# Designing a minibinder for a septum formation initiator family protein

A lone phenylalanine stands out on the long helical face that forms this site, an aromatic ring amid leucines, valines and isoleucines, with mostly acidic residues along the edges. The target is a septum formation initiator family protein from Gammaproteobacteria.

The target sequence: MDWLIWVSLGALFIGVWHEMNRFPATNDSILRLQERFDELESENRDLREKVESLDDEVLSLSNEIDKLKDPIYYQAIEDGDGHALYEMDKARGNI

The starting binder, 80 residues long: PSEEERKIIAENIIKKSTKAIARNISLAKTLIELLKETEEEKDNPEVKKLREEALKLLKEVNERIIKLLIIKKLAERILQ

The predicted pose of the binder on its target:
């Protein structure tokens, strides 16, 4: 019987703790949470930009290497010479 | 660019991508911690909104780590 009083006190403590946690999620704690999130979003935006730049750098470098391996083919791409590309692909068995 | 210049560029890409991977992992860990810290408050509408946005960022960060690993691998192949 007496342990029911302790269970009831425990339930009240949990309820009070919940209300305190709910109410401490007020303007101050929500503002600090929002500020923290805004910093993370800013870091995310910076990282997005850096990765896009790295992607462009590696693609540019890869294209330069491919041009060195096959300069005639890549000159035809640059010139928009679809006939030359078709003839080279046909001769190479690509089509 | 000469072969030496291309290798310097590739080494720089590896260095930058390694740093970016570390920063993205750190950001992912911080986002996960924010989600853990706010779980008891997840039914609060303002907290719920922030948690949903944090999950969106976490997904973006994960996709970006994968992309960076590919970029790093491509640059490492150039050095070989």
């Amino acid at each position: 019987m007496d342990w029911l009083i302790w269970v009831s006190l425990g339930a009240l403590f949990i309820g009070v703790w919940h209300e305190m946690n709910r109410f401490p999620a007020t303007n101050d704690s929500i503002l600090r949470l929002q500020e923290r999130f805004d910093e993370l979003e800013s870091e995310n935006r910076d990282l997005r930009e850096k990765v896009e730049s790295l992607d462009d750098e590696v693609l540019s470098l890869s294209n330069e290497i491919d041009k060195l391996k096959d300069p005639i083919y890549y000159q035809a791409i640059e010139d928009g010479d679809g006939h030359a590309l078709y003839e080279m692909d046909k001769a190479r068995g690509n089509i | 660019p000469s072969e030496e210049e291309r290798k310097i560029i590739a080494e720089n890409i590896i260095k930058k991508s390694t740093k970016a991977i570390a920063r993205n992992i750190s950001l992912a860990k911080t986002l996960i911690e924010l989600l853990k810290e706010t779980e008891e408050e997840k039914d609060n509408p303002e907290v719920k909104k922030l948690r949903e946005e944090a999950l969106k960022l976490l997904k973006e960060v994960n996709e970006r780590i994968i992309k960076l690993l590919i970029i790093k691998k491509l640059a490492e192949r150039i050095l070989q």

All structures and binding outcomes here are computed predictions, and none comes from an assay. The binder lays two helices along the target, with its connecting loop toward target I30 and both of its ends near target L61. The phenylalanine is target F37. Each mutant makes several swaps in the parent, meaning the best design so far, and is judged against it.

1. Honestly, the K16A, R23A, E46Q mutant looks like a large step backward in predicted binding. In the parent, binder K16 lies against target L54 and pairs with E57, binder R23 forms salt bridges with target E43 and D46, and binder E46 touches target I30. Alanine offers neither the charge nor the reach of lysine or arginine. The mutant cannot be placed reliably, though, so no single swap can be blamed. The starting design remains the parent.

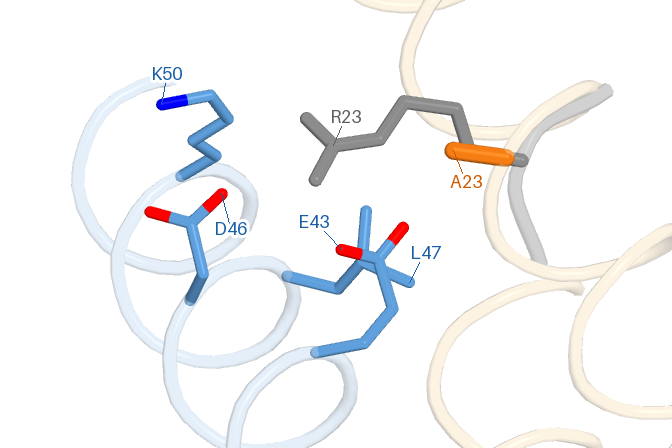
Binder R23A, overlaid on the parent's pose, with the old side chain gray, the new one orange and target E43, D46, L47 and K50 blue. Throughout, dashed lines are the polar contacts of just the one model drawn; the text counts only contacts that most of the models share.

2. P1S, R64N and L74K in the binder are expected to raise affinity for the target. Binder S1 hydrogen-bonds to target E64, where proline only rested. Binder N64 keeps the hydrogen bond to target N44 while removing a positive charge beside target R48, and binder K74 settles against target V58, which leucine only grazed. Less repulsion and a new hydrogen bond plausibly both help. This mutant becomes the parent.

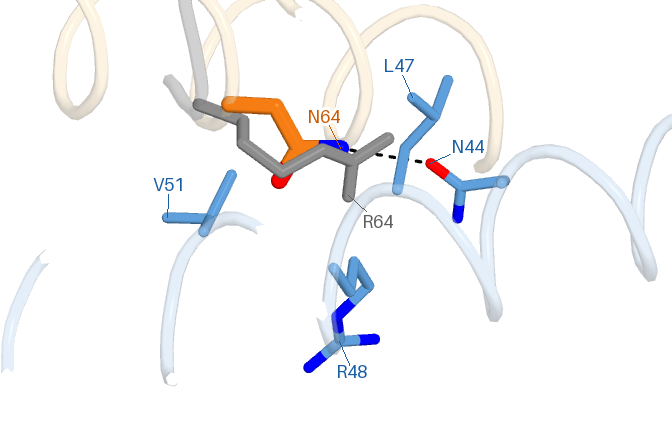
Binder R64N beside target N44, L47, R48 and V51.

3. Once S17A, R23W, E33S and D43E are made, binding is expected to decrease relative to the parent. Binder W23 still covers target L47 but cannot form a salt bridge with target E43. In the binder's loop, D43E loses a salt bridge to target R22, while positions 17 and 33 contribute little before or after. The lost charge pairs may explain the drop, but neither is tested alone. The parent stays.

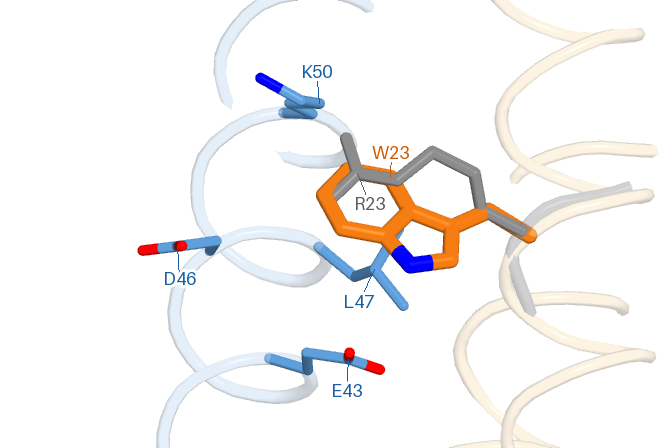
Binder R23W beside target E43, D46, L47 and K50.

4. Honestly, the A20L, L27N, L34M, L50F mutant looks like an improvement in predicted binding. Binder L20 now reaches target K50, and binder M34 lies against target R36 and L40, which leucine only brushed. Binder F50 keeps target L33 and F37 and adds Q34. Binder N27 retains target L40 but gives up E43 and N44. Fuller packing, including an aromatic neighbor for target F37, probably outweighs the losses, although the credit belongs to the set. All four swaps pass into the new parent.

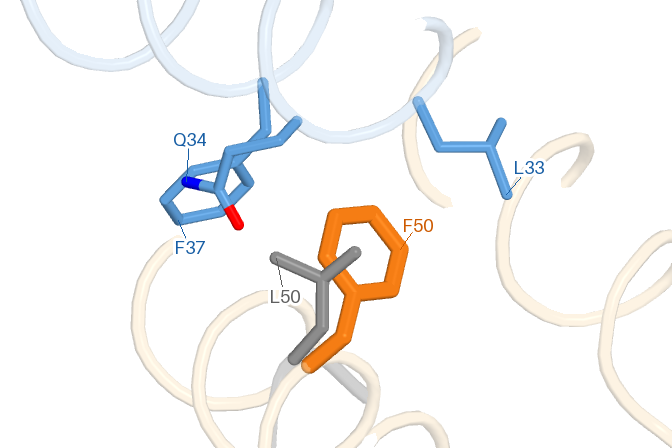
Binder L50F beside target L33, Q34 and F37, with the old binder overlaid on the new pose.

5. K19T, E41D and E53A in the binder are expected to leave affinity intact. Binder position 19 has no lasting contact either way, and shortening binder E41 loses its touch on target A25. Binder A53 still meets target F37, suggesting that this contact needs only the base of the side chain. With nothing gained, the parent is kept.

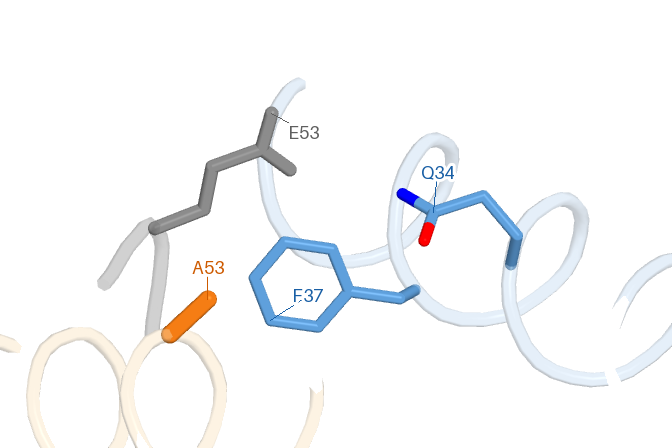
Binder E53A beside target Q34 and F37.

6. With R23S, E33G, E53D and L57M, binding is expected to fall sharply. Binder L57 sits among target F37, L40, E41 and N44 in the parent, whereas methionine only skims N44. Binder S23 and D53 lose hold of the target, and the binder shifts position. A flexible methionine may fill leucine's space poorly, and glycine and aspartate tend to weaken helices, so several causes are possible. The swaps are dropped.

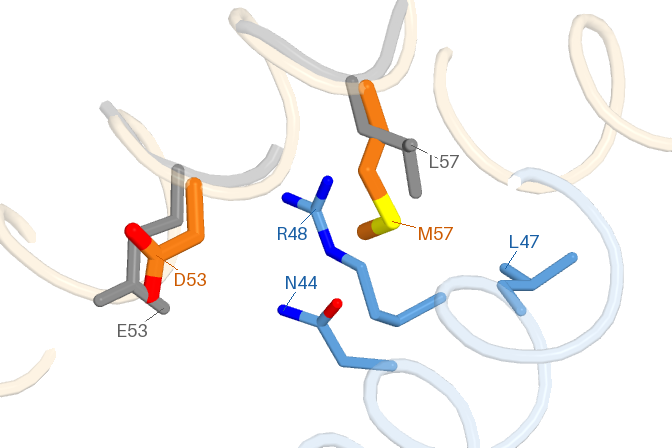
Binder L57M and E53D with target N44, L47 and R48, the old binder overlaid on the new pose.

7. The I13V, K16H, R23H mutant looks like a big step backward in the predictions. Binder V13 keeps target L54 and V58 but no longer reaches E57. Binder H16 and H23 still touch target L54 and L47 respectively, but the salt bridges from position 23 disappear, histidine being short and mostly uncharged. A new hydrogen bond from binder N27 to target E43 apparently cannot make up for the shortened side chains. The parent stands.

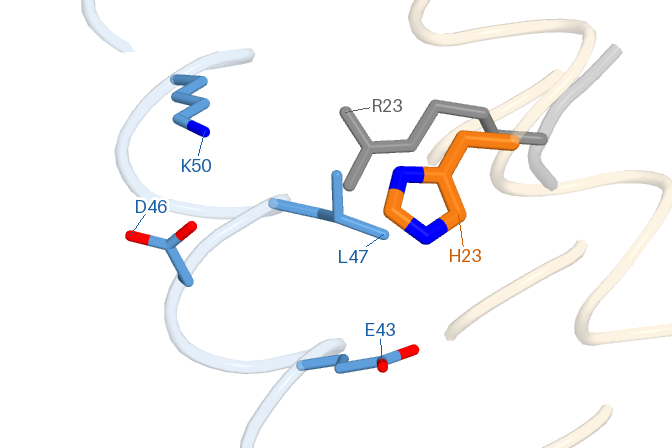
Binder R23H beside target E43, D46, L47 and K50.

8. I32W, I71R and K74L in the binder are expected to lower affinity greatly. Binder I71 fits against target L54, D55 and V58; arginine gains a salt bridge to D55 but leaves L54. Binder L74 only grazes target V58, and position 32 stays out of the interface. An exposed charge pair competes with water and may be a poor trade for hydrophobic packing. None of these swaps is kept.

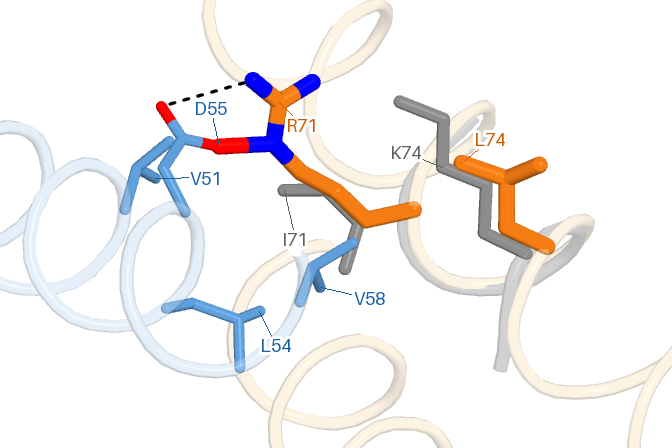
Binder I71R and K74L beside target V51, L54, D55 and V58.

9. Once S1Q, E41F and L57F are in place, binding is expected to decrease. Binder Q1 loses the hydrogen bond to target E64, and binder F41 leaves target A25 without finding another partner. Binder F57 meets the same target residues as leucine, so its contacts show no obvious fault. The cost may lie in the lost hydrogen bond or an unpartnered ring in the loop. The parent is unchanged.

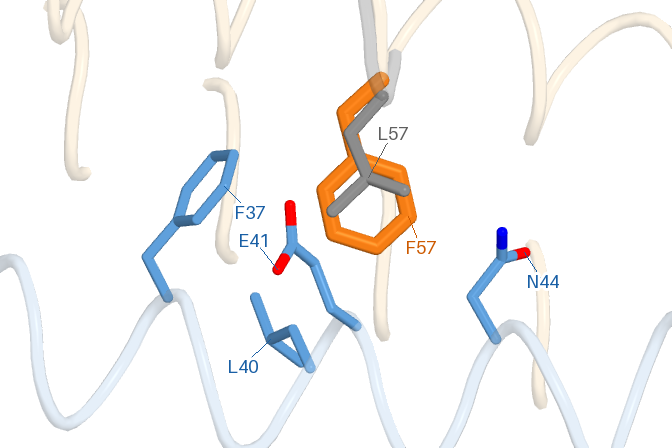
Binder L57F among target F37, L40, E41 and N44.

10. Honestly, the F50E, L57I, E60Y mutant looks like a major setback for predicted binding. No dependable bound arrangement emerges. In the parent, binder F50 and L57 flank target F37, and binder E60 hydrogen-bonds to target N44. Putting a charge on that hydrophobic patch is probably costly, though isoleucine's different branching and tyrosine's bulk could also contribute. The parent is retained.

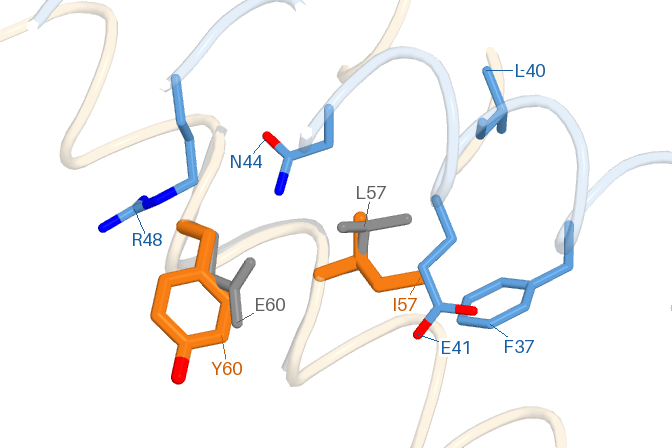
Binder L57I and E60Y, overlaid on the parent's pose, with target F37, L40, E41, N44 and R48.

11. R23A, K36E and E53K in the binder are expected to leave affinity about where it is. Binder A23 still touches target L47 but loses the salt bridges to E43 and D46, along with the like-charge encounter with target K50. Binder K53 stays on target F37 and adds a hydrogen bond to Q34, while position 36 remains uninvolved. Binder R23 therefore seems dispensable in this setting, which cautions against blaming it alone for earlier losses. The parent stays.

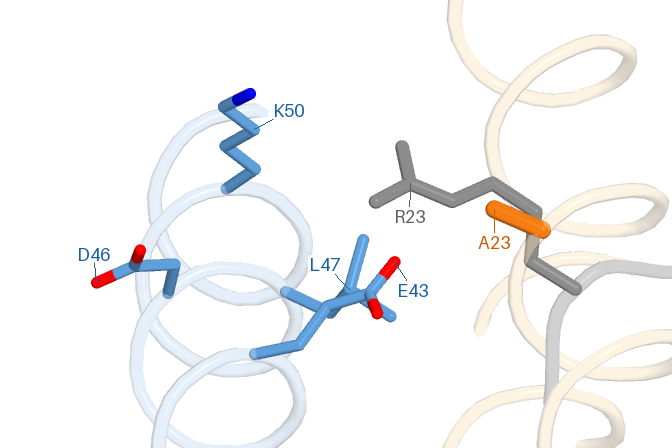
Binder R23A beside target E43, D46, L47 and K50.

12. With K16E, N27F and L31Y, binding is expected to drop steeply. The mutant has no trustworthy placement on the target. In the parent, binder N27 and L31 share target L40, and L31 also meets target F37, so two aromatic rings may crowd this stretch. Binder K16, which lies on target L54, becomes an acid that target E57 could repel. These swaps are discarded.

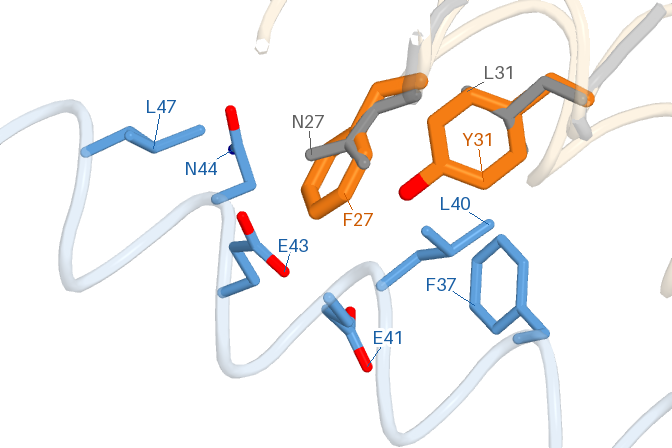
Binder N27F and L31Y, overlaid on the parent's pose, with target F37, L40, E41, E43, N44 and L47.

13. The I13R, L20V, L31K, E33D mutant looks far weaker in the predictions. Its position on the target is uncertain, leaving only the old contacts to reason from. Binder I13 covers target L54, E57 and V58, and binder L31 covers target F37 and L40. Charges in these largely greasy places would probably have to shed water at considerable cost. Binder V20 may also fall short of target K50. The parent carries on.

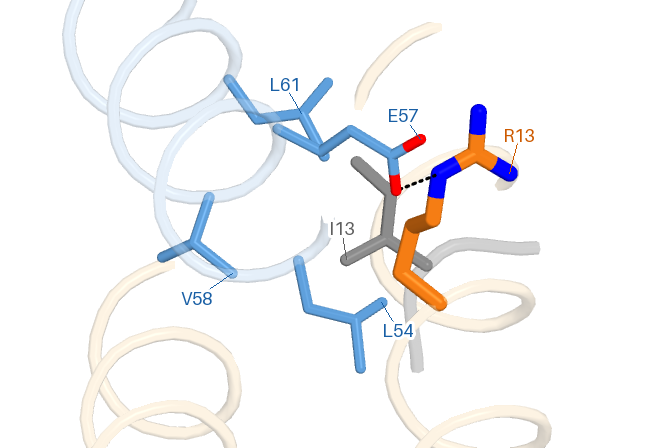
Binder I13R with target L54, E57, V58 and L61.

14. E33D, K36E, E41D and A54V in the binder are expected to preserve affinity. Binder V54 closes on target F37, which alanine hardly reached, and binder M34 now meets the ring too. Meanwhile binder D41 leaves target A25, and binder R23 loses its pairing with target D46. Positions 33 and 36 stay clear of the target. Small gains and losses may cancel, and the parent is kept.

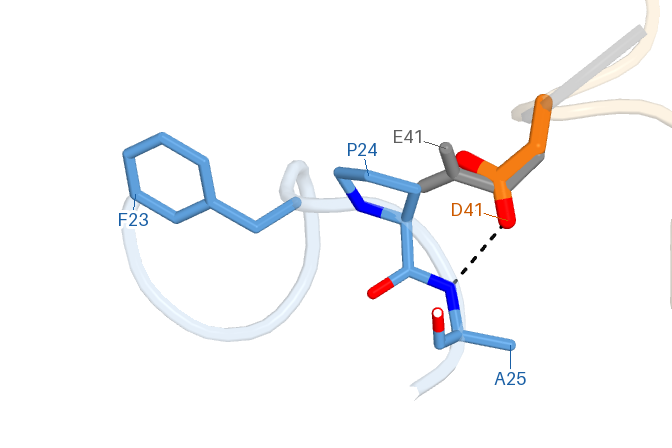
Binder E41D near target F23, P24 and A25.

15. Once R6Y, E37S, E46K and N64L are made, binding is expected to stay level with the parent. Binder Y6 adds target L68 to arginine's contacts, and binder L64 exchanges hydrogen bonds to target N44 and R48 for packing against L47, R48 and V51. Binder S37 loses the salt bridge to target R36, binder K46 leaves target I30, and the pose moves. New packing seems to offset what is lost. The swaps are not carried forward.

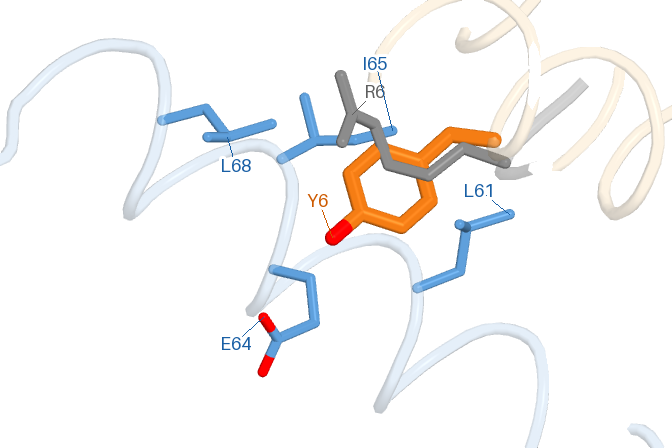
Binder R6Y beside target L61, E64, I65 and L68.

16. Honestly, the R23P, T30S, E33G, E53K mutant looks like a wash for predicted binding. Binder P23, S30 and K53 keep touching target L47, L40 and F37 respectively, and binder V47 picks up target I30. The salt bridges from position 23 again seem expendable, although again in the company of E53K. Proline and glycine usually destabilize a helix, and the contacts do not explain why they are tolerated here. The parent remains.

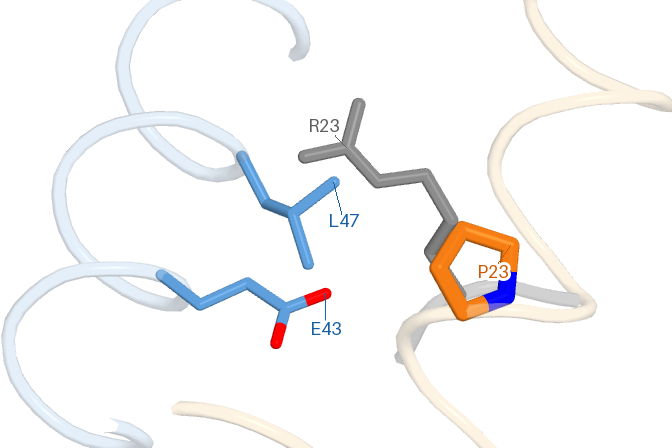
Binder R23P beside target E43 and L47, with the old binder overlaid on the new pose.

17. K16R, F50V, E53Q and A54Q in the binder are expected to lower affinity severely. The complex cannot be modelled with confidence. Binder positions 50, 53 and 54 all border target F37 in the parent. Valine may leave a gap where the binder's ring sat, while glutamine may be too long or polar for position 54. A cost from K16R, over target L54, cannot be excluded. Nothing is kept.

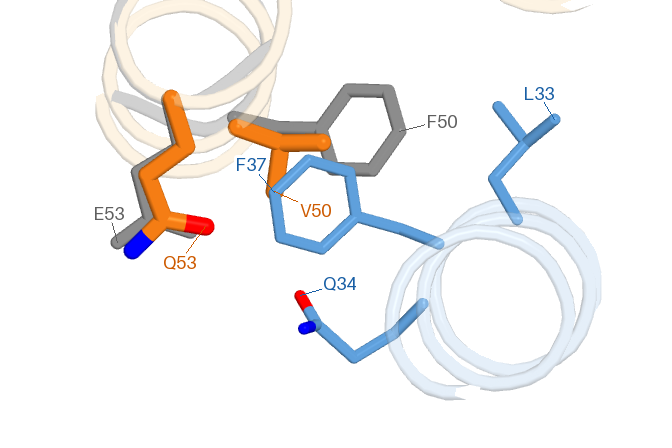
Binder F50V and E53Q, overlaid on the parent's pose, with target L33, Q34 and F37.

18. With A10F, I13L, I32V and E60Y, binding is expected to fall far below the parent's. Binder F10 gains target L61 and I65, but binder R6 loses target L61 and E64, as though the ring displaces it. Binder L13 lets go of target E57, binder Y60 loses the hydrogen bond to target N44, and position 32 still has no partner. A new contact may come at a neighbor's expense. The parent holds.

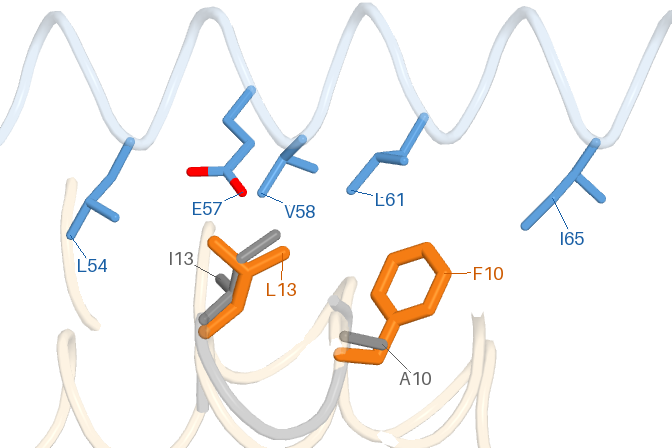
Binder I13L and A10F beside target L54, E57, V58, L61 and I65.

19. Honestly, the L31F, L57I, I78L mutant looks like a large loss in predicted binding. No reliable docking is found, even though every swap stays hydrophobic. In the parent, binder L31 and L57 both press on target F37 and L40, and binder I78 rests on target L61 and I65. Side chains interlock where helices meet, so size and branching probably matter as well as greasiness. The parent is kept.

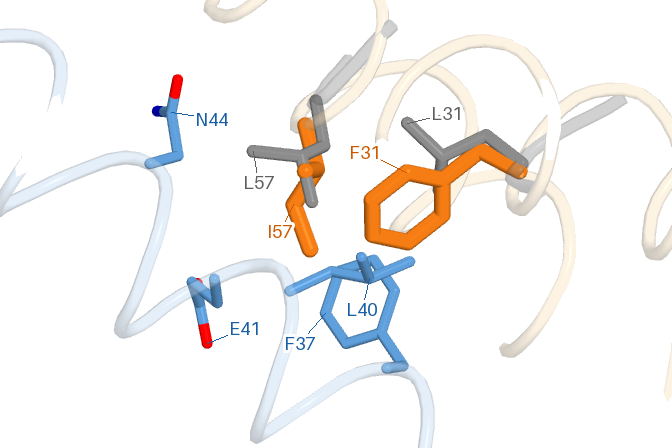
Binder L57I and L31F, overlaid on the parent's pose, with target F37, L40, E41 and N44.

The best design overall is mutant 4, carrying P1S, A20L, L27N, L34M, L50F, R64N and L74K. It is predicted to bind far better than the start, with a confidently modelled interface.

Its sequence: SSEEERKIIAENIIKKSTKLIARNISNAKTLIEMLKETEEEKDNPEVKKFREEALKLLKEVNENIIKLLIIKKKAERILQ

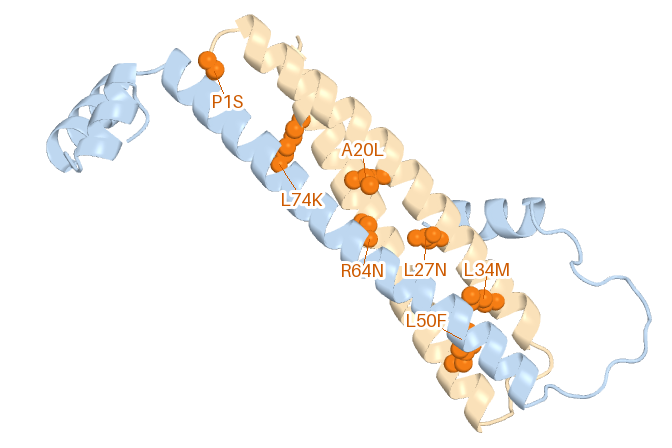
The whole final complex, with the target pale blue, the binder pale orange and the side chains that differ from the start as orange spheres.

The predictions favor a binder that covers the target's hydrophobic stripe with closely fitted side chains. Around target L33, F37 and L40, that means leucines at binder positions 31 and 57 and a large hydrophobic residue at 50, with F50 and M34 belonging to an improving set. Farther along, binder I13 and I71 cover target L54 and V58, supported by K16, while binder I9 and I78 meet target L61. Every mutant that alters binder I13, K16, L31, L57 or I71 fares worse, though always with other swaps present.

At the edges, the favored design uses serine at binder position 1 to hydrogen-bond to target E64, and glutamate at 60 and asparagine at 64 to reach target N44. Leucine is also tolerated at 64, suggesting that an uncharged side chain suits the neighborhood of target R48. Binder positions 23, 33, 36, 41 and 53 allow some variation in the right combinations. The predictions argue against charges at binder positions 13, 31, 50 and 71, aromatic rings at 31 and 60, a small residue at 50, and the assumption that one hydrophobic side chain can stand in for another.